User: The target is an NlpC/P60 family protein from Campylobacter, and the binder is a nanobody.

Target sequence: MRVADLIGTPFSELDCFALVRKCYEIERGIVIPPARSPHDRAKMVFSEFLAEISSNWHRVNRQKGVCVALRYDMAHPKIVTHFGYMIDENHLIHTTSQTGAIMENIKIYEKLVEGYYDYK

Starting nanobody: QLQLVESGGGLVQPGGSLRLSCEASGFTFSNYQAGWYRQAPGKQRELVAYIPYDGITFYADSVKGRFTISRDNAKNTVYLQMNSLRPEDTAIYYCAKYVRRRITTYSSYWGKGTPVTVSS

Computed backbone of the complex, before any changes:
Amino acid sequence: MRVADLIGTPFSELDCFALVRKCYEIERGIVIPPARSPHDRAKMVFSEFLAEISSNWHRVNRQKGVCVALRYDMAHPKIVTHFGYMIDENHLIHTTSQTGAIMENIKIYEKLVEGYYDYK
Amino acid sequence: QLQLVESGGGLVQPGGSLRLSCEASGFTFSNYQAGWYRQAPGKQRELVAYIPYDGITFYADSVKGRFTISRDNAKNTVYLQMNSLRPEDTAIYYCAKYVRRRITTYSSYWGKGTPVTVSS
């Protein structure tokens, strides 16, 4: 199974962070535990989400095989609300409620990127 | 109501070729990503080929080297050229298009499917 095989998976089956976790498992063999309360995570403020994951995630440069954090909610443009997985230096896979999982050039989101993070 | 229409399916002998087309009835899209999916009886729908707006095309391993996804920008039509067809390629083939509305919003469209049968 390859990361690109996830294209088209409905958002209701894999939300944005669940998709990132699945990509780590498929491509890198790393099993990332789900957030303590996945349903409550959608209601968490950015600082709480970072505190929950910060002990196991560290900031890295843009590269293949890592998580990208996006300020994706136009109603709250300073808050990270979305995550994707870098399938190579220039492309991410991510999921939206409108499309399910899709693959795109990260250049589209250049001004929305908060940073890149790797697990461990 | 906008709907994608697939055409070009049918019955073909093993080793034969078909060309599927995917177009929107009465509308054109200028900025979209597209995919071809298939579903055989009793199986889950699977991605066959994917063409991003900007980036690298993707093919399922089972069709790589035999199938080619392409698009005609002037006609706003997506094609799937299927060569060296095998009985295991028998399925209903679906087209999907993901049209960007804004930087972080999309509309997705699906066709009703076109059956392909590979049989002597």
């Amino acid at each position: 199974m390859r990361v690109a095989d996830l294209i088209g998976t409905p958002f209701s089956e894999l939300d944005c962070f669940a998709l990132v976790r699945k990509c780590y498992e498929i491509e890198r063999g790393i099993v990332i535990p789900p957030a303590r309360s996945p349903h409550d995570r959608a209601k968490m403020v950015f600082s709480e989400f970072l505190a929950e994951i910060s002990s196991n995630w560290h900031r890295v440069n843009r590269q293949k095989g890592v998580c990208v954090a996006l300020r994706y909610d136009m109603a709250h443009p300073k808050i990270v609300t979305h995550f994707g997985y870098m399938i190579d230096e220039n492309h991410l896979i991510h999921t939206t409620s409108q499309t399910g999982a899709i693959m795109e050039n990260i250049k589209i989101y250049e001004k929305l990127v908060e940073g890149y993070y790797d697990y461990k | 109501q906008l709907q994608l229409v697939e055409s070009g399916g049918g019955l073909v002998q093993p080793g034969g070729s078909l060309r599927l087309s995917c177009e929107a009835s009465g509308f054109t899209f200028s900025n979209y990503q597209a995919g071809w999916y298939r579903q055989a009886p009793g199986k889950q729908r699977e991605l066959v080929a994917y063409i991003p707006y900007d980036g690298i095309t993707f093919y399922a391993d089972s069709v790589k080297g035999r199938f080619t996804i392409s698009r005609d920008n002037a006609k706003n039509t997506v094609y799937l050229q299927m060569n060296s067809l095998r009985p295991e390629d028998t399925a209903i083939y679906y087209c999907a298009k993901y049209v960007r509305r804004r930087i972080t919003t999309y509309s997705s469209y699906w066709g009703k499917g076109t059956p392909v049968t590979v049989s002597s």

How does this design sit on the target?

Advisor: Its CDR3 loop lies across target Gln98, Thr99, Ile102 and Glu104 and reaches a helix bearing Ile108, Tyr109 and Leu112. CDR2 and nearby framework residues cover target Met103 and the stretch from Arg2 to Gly8. Numbering is sequential along each chain, not by an antibody scheme. All structures and binding effects here are computed, not measured.

User: The first step makes two binder mutations, Thr104→Leu and Tyr106→His. The threonine rests on target Tyr72, while the tyrosine lies against Thr99, Ile102 and Glu104 and hydrogen-bonds to Gln98, Glu104 and Tyr109. What happens?

Advisor: Predicted binding is about the same, so the starting design remains the baseline. Leucine adds contacts with target Met74, Tyr109 and Leu112. Histidine bonds to Tyr72 and Tyr109 but loses Glu104 and Gln98. Gains and losses may cancel.

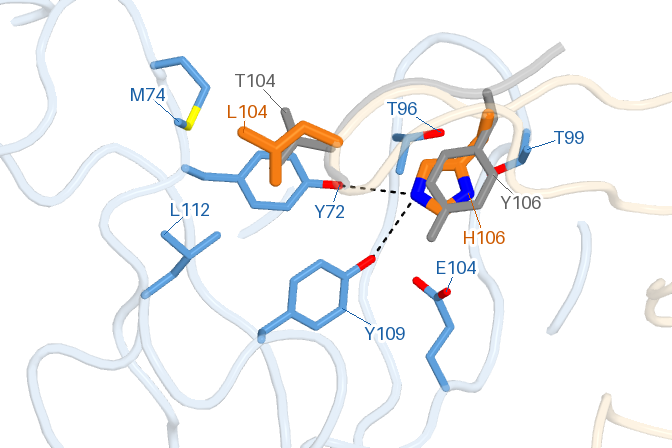
Thr104→Leu and Tyr106→His near target Tyr72, Glu104 and Tyr109, with old side chains gray, new ones orange and target residues blue. Only one of the repeated predictions is pictured each time, with dashes for its possible hydrogen bonds; the text goes by what most predictions agree on, which may be fewer bonds.

User: What about Ile103→Pro in CDR3? The isoleucine lies against target Ile108, Tyr109 and Leu112.

Advisor: It is computed to be roughly neutral and is not kept. Proline only grazes target Tyr109, but binder Thr104 gains a hydrogen bond to the backbone of target Tyr72, which may compensate.

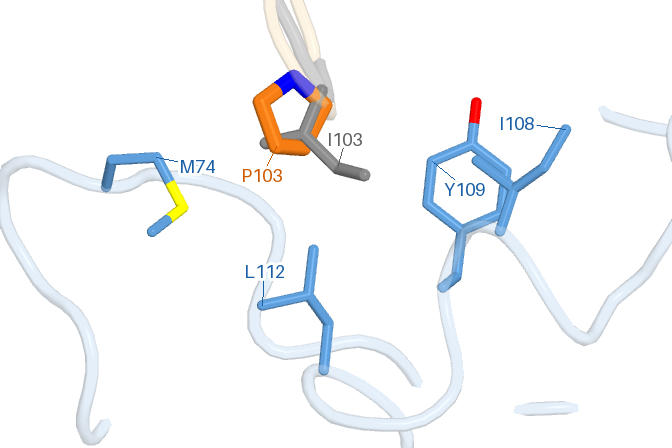
Ile103→Pro beside target Ile108, Tyr109 and Leu112.

User: Ser108 in CDR3 hydrogen-bonds to the backbone of target Gln98. How does Ser108→Thr fare?

Advisor: It is predicted to bind far better and becomes the baseline. The bond persists, and binder Phe58 gains contact with target Asp5. The contacts hardly explain so large a gain, though threonine's branched side chain may hold the hydroxyl in position.

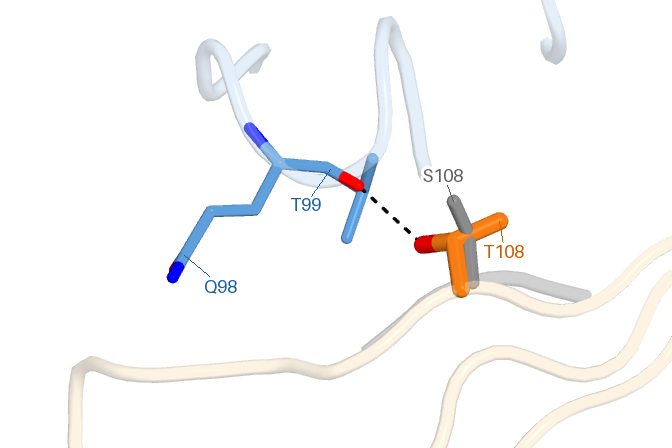
Ser108→Thr beside target Gln98 and Thr99.

User: In this baseline, Gln33 in CDR1 only brushes target Ile102, Met103 and Glu104. What does Gln33→Asn do?

Advisor: The mutation is predicted to improve binding and is carried forward. Asparagine hydrogen-bonds to target Glu104, and binder Ile56 settles against target His91. The shorter amide probably fits the distance to the carboxylate with less flexibility.

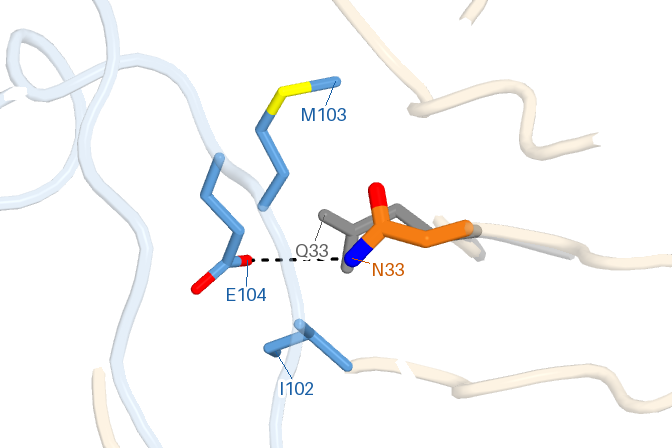
Gln33→Asn beside target Ile102, Met103 and Glu104.

User: Ile103→Pro comes up again, with the isoleucine still on target Ile108, Tyr109 and Leu112. What is the result here?

Advisor: It is predicted to bind worse, so isoleucine stays. Proline hardly reaches the helix. Binder Arg100 gains a bond to the backbone of target Ile108 but loses its salt bridge to Glu104 and its bond to Tyr109. Losing the salt bridge may be why a previously tolerated mutation now carries a cost.

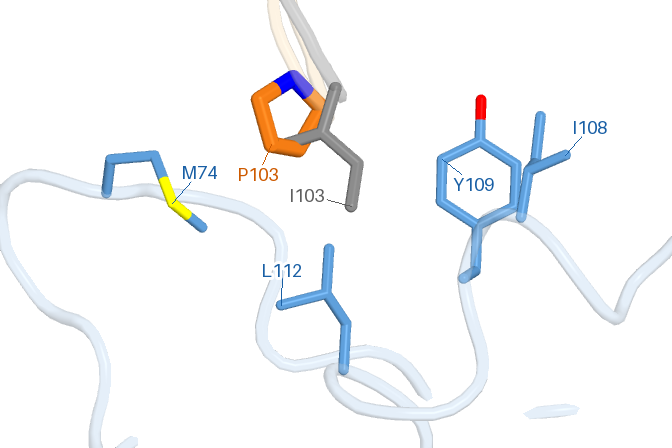
Ile103→Pro with target Met74, Ile108, Tyr109 and Leu112.

User: And Tyr106→Ser? This CDR3 ring covers target Thr99 and Ile102 and bonds to Glu104 and Tyr109.

Advisor: That is computed to be strongly unfavorable and is dropped. No reliable placement of the nanobody emerges, so there are no new contacts to describe. Serine is probably too small to fill the ring's space or reach its partners.

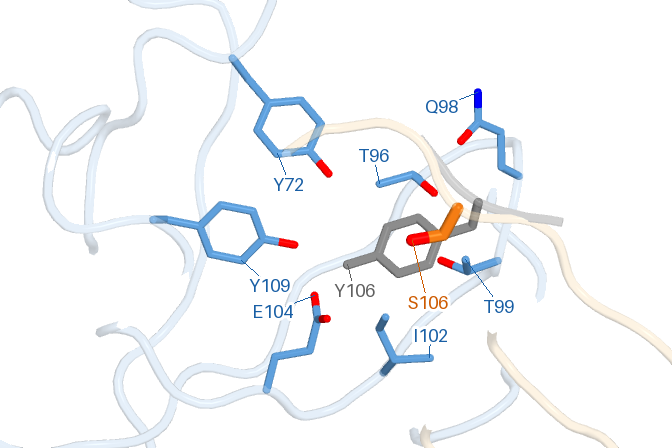
Tyr106→Ser among target Thr99, Ile102, Glu104 and Tyr109.

User: The next step pairs Phe58→Trp in CDR2 with Ile103→Leu. The phenylalanine now touches target Ala4 and Met103, and the isoleucine rests on the helix. How do they do?

Advisor: Together they are predicted to impair binding, and neither is kept. Tryptophan bonds to target Asp5 and the Ala4 backbone, while leucine loses Tyr109. Binder Asn33 also loses target Glu104, and binder Ile56 leaves target His91. These losses may outweigh the new bonds, but neither mutation can be blamed alone.

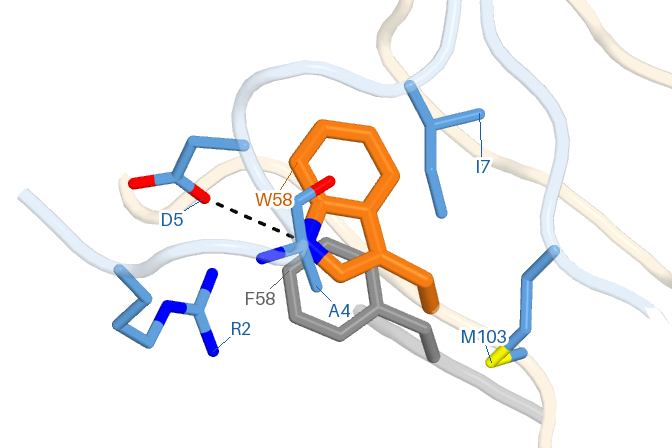
Phe58→Trp near target Ala4, Asp5 and Met103.

User: Binder Thr104 leans on target Tyr72. What follows from Thr104→Gly?

Advisor: The design is predicted to bind far worse, and the baseline stands. Glycine scarcely meets Tyr72, and hydrogen bonds from binder Asn33 and Arg100 disappear. Removing the side chain probably costs packing and loosens CDR3.

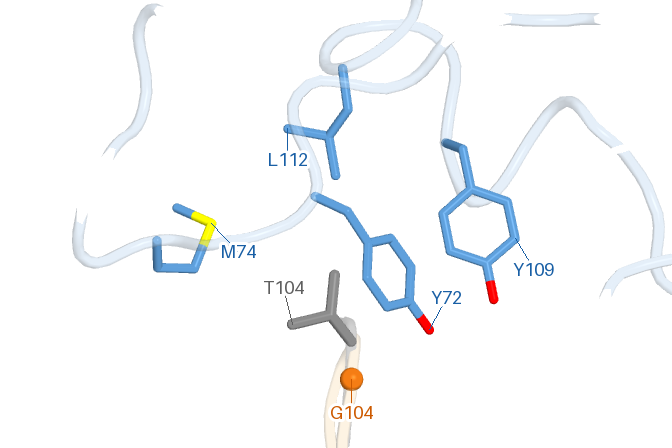
Thr104→Gly near target Tyr72 and Met74.

User: Tyr98 in CDR3 sits against target Thr99 and Ile102. What about Tyr98→Trp?

Advisor: It is computed to be highly unfavorable, so tyrosine stays. Tryptophan keeps both contacts and adds a bond to the Thr99 backbone, but binder Asn33 and Tyr37 lose target Glu104 and Gly8, respectively. The larger ring may push neighboring parts of the interface apart.

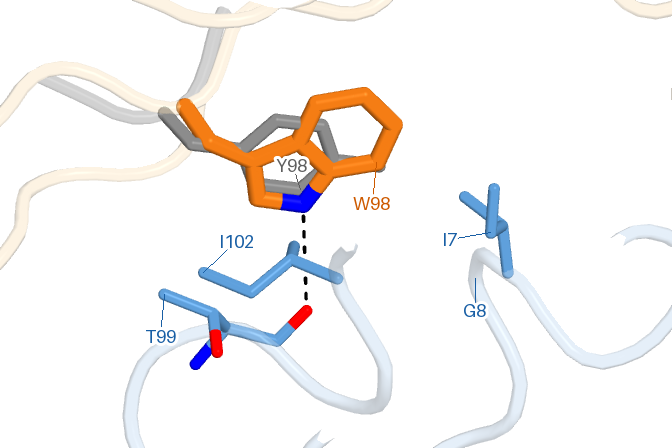
Tyr98→Trp near target Gly8, Thr99 and Ile102.

User: Asp54 in CDR2 lightly touches target His91 and Asn105. How does Asp54→Thr turn out?

Advisor: It is predicted to impair binding severely and is discarded. Threonine skims target Asn105 and Ile108, with no contact changes elsewhere. The negative charge may matter, but the contacts do not explain the drop.

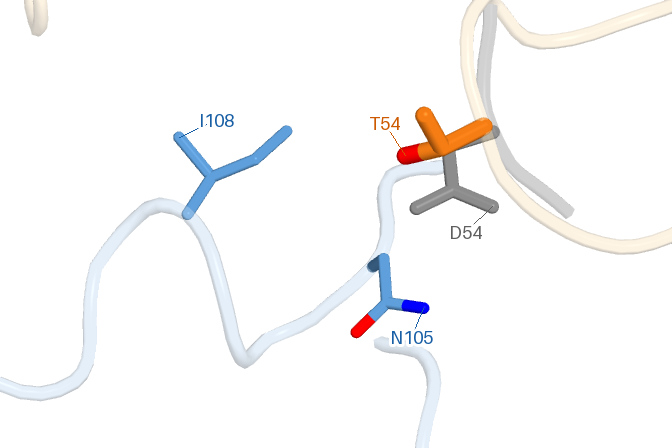
Asp54→Thr near target Asn105 and Ile108.

User: What does Thr108→Ala do, where the binder's threonine bonds to the backbone of target Gln98?

Advisor: This variant is predicted to bind much worse, so threonine remains. Alanine cannot make that bond, and the backbone of binder Tyr59 loses its bond to target Arg2. Taken with serine, this suggests that both the hydroxyl and the branching matter.

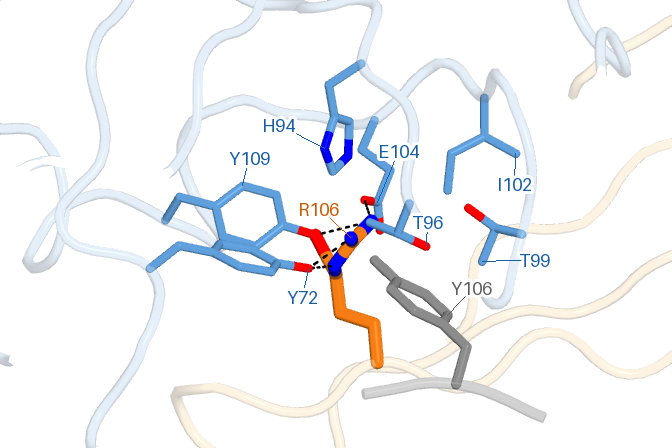
Thr108→Ala beside target Gln98 and Thr99.

User: Next come Ile56→Val and Phe58→Tyr in CDR2. The isoleucine touches target His91, and the phenylalanine touches Ala4 and Met103. What is the outcome?

Advisor: The pair is computed to be favorable and becomes the baseline. Valine keeps target His91, while tyrosine lies against Arg2 and Ala4 and hydrogen-bonds to Arg2 and Asp5. Binder Pro52 picks up target Met103. The added hydroxyl plausibly suits this charged patch, though the two mutations' effects cannot be separated.

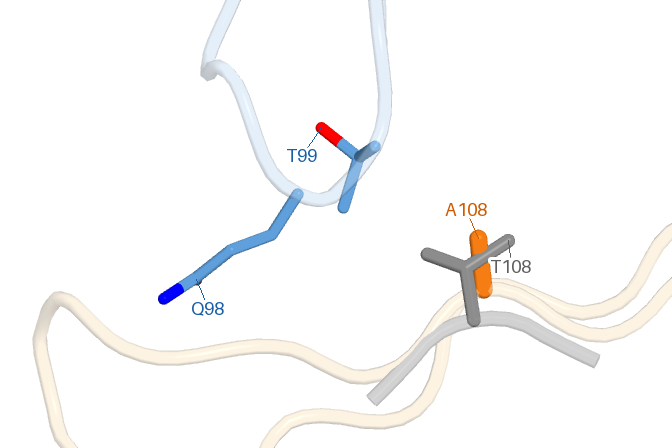
Ile56→Val and Phe58→Tyr near target Arg2, Asp5 and His91.

User: Binder Ile103 now contacts target Tyr109 and Leu112. What about Ile103→Val?

Advisor: Predicted binding is essentially unchanged, and isoleucine stays. Valine keeps only Tyr109, suggesting that the Leu112 contact adds little here.

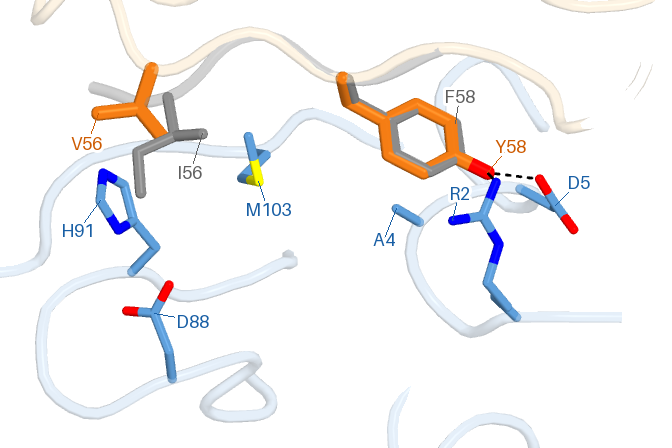
Ile103→Val beside target Tyr109 and Leu112.



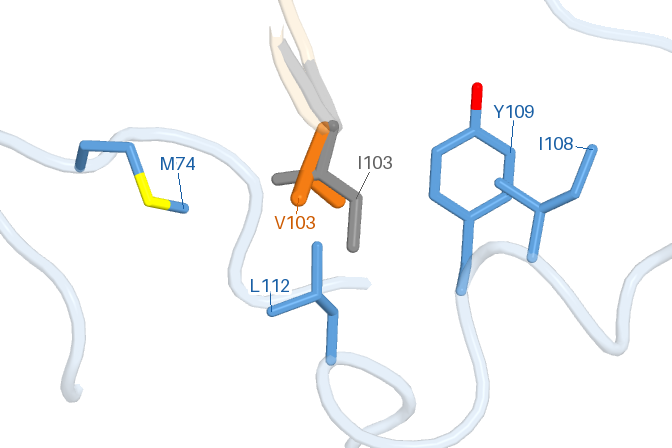
Ile103→Val with target Met74 and Ile108.

User: Binder Asp54 now bonds to target His91 and Asn105, and binder Tyr58 to target Arg2 and Asp5. How do Asp54→Glu and Tyr58→Asn fare together?

Advisor: They are predicted to bind worse and are not kept. Glutamate only grazes aspartate's partners, and asparagine touches target Ala4 and Ile7 without tyrosine's bonds. One side chain may be too long and the other too short, and either could be responsible.

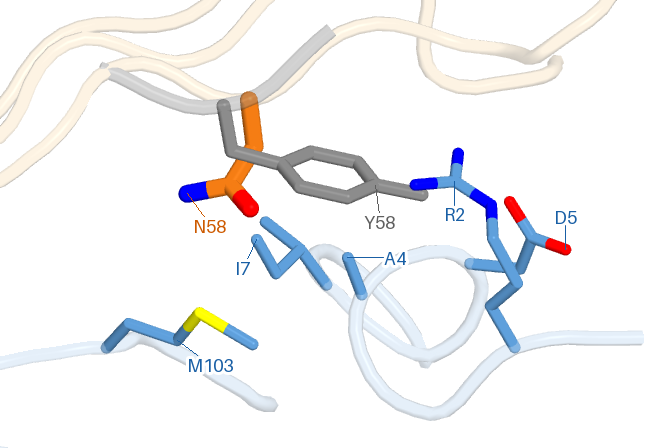
Tyr58→Asn near target Arg2, Ala4, Asp5 and Ile7.

User: Another step joins Tyr50→Ile with Thr108→Asn. The CDR2 tyrosine covers target Ile7 and Met103 and bonds to the Met103 backbone, while the threonine bonds to the Gln98 backbone. What happens?

Advisor: The combination is computed to be strongly unfavorable and is dropped. It gives no dependable bound structure, so neither mutation can be singled out. The same holds for Tyr50→Ile with Tyr106→Arg, a step on the earlier baseline between Asp54→Thr and Thr108→Ala, which removes both central rings.

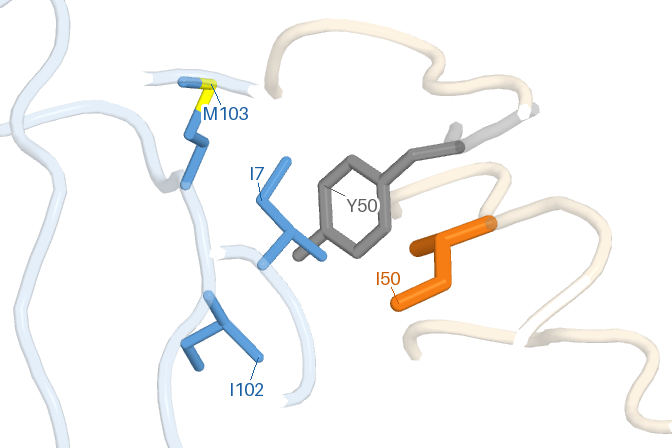
Tyr50→Ile near target Ile7, Ile102 and Met103.

User: And Tyr50→Leu alone, starting from those same contacts with target Ile7 and Met103?

Advisor: It is predicted to impair binding greatly, so tyrosine stays. Leucine meets target Ile102 instead. CDR2 gains backbone bonds to target Met103 and Asn105, but binder Asn33, Tyr37 and Pro52 lose their contacts. The ring and its hydroxyl probably set how the nanobody sits.

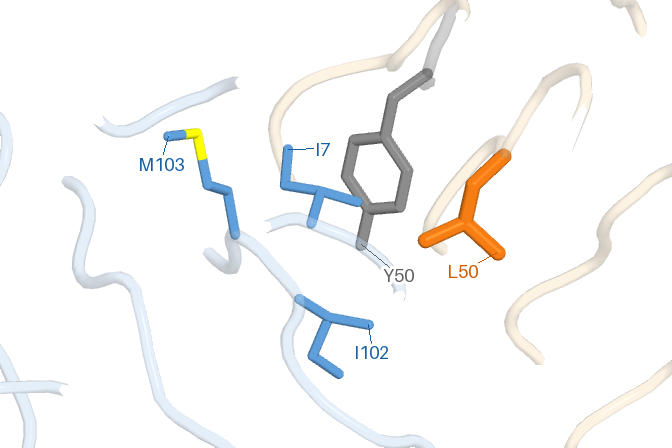
Tyr50→Leu near target Ile7, Ile102 and Met103.

User: Which design comes out best overall?

Advisor: The one carrying Gln33→Asn, Ile56→Val, Phe58→Tyr and Ser108→Thr. It is predicted to bind far better than the start, with a confidently modelled interface.

Final nanobody: QLQLVESGGGLVQPGGSLRLSCEASGFTFSNYNAGWYRQAPGKQRELVAYIPYDGVTYYADSVKGRFTISRDNAKNTVYLQMNSLRPEDTAIYYCAKYVRRRITTYSTYWGKGTPVTVSS

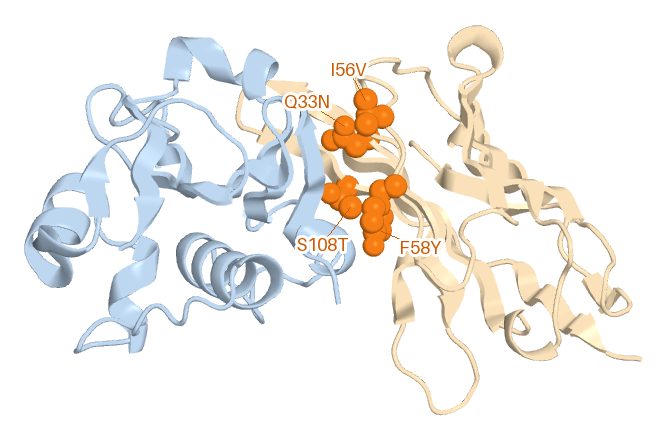
The final complex, with the target pale blue, the binder pale orange and the changed side chains as orange spheres.

User: What does this target want from a binder?

Advisor: The predictions favor tyrosines at binder positions 50, 98 and 106, covering target Ile7, Thr99, Ile102 and Met103. They favor polar partners for target Glu104, supplied by binder Asn33, Arg100 and Tyr106, and threonines at binder positions 104 and 108, facing target Tyr72 and Gln98. In CDR2 they favor aspartate at 54, and valine at 56 paired with tyrosine at 58. Binder position 103 accepts isoleucine or valine against the helix.

They argue against aliphatic replacements at 50, threonine at 54, tryptophan at 98, proline at 103, glycine at 104, serine at 106 and losing the hydroxyl at 108. An added hydrogen bond is no guarantee of a predicted gain when contacts elsewhere are lost.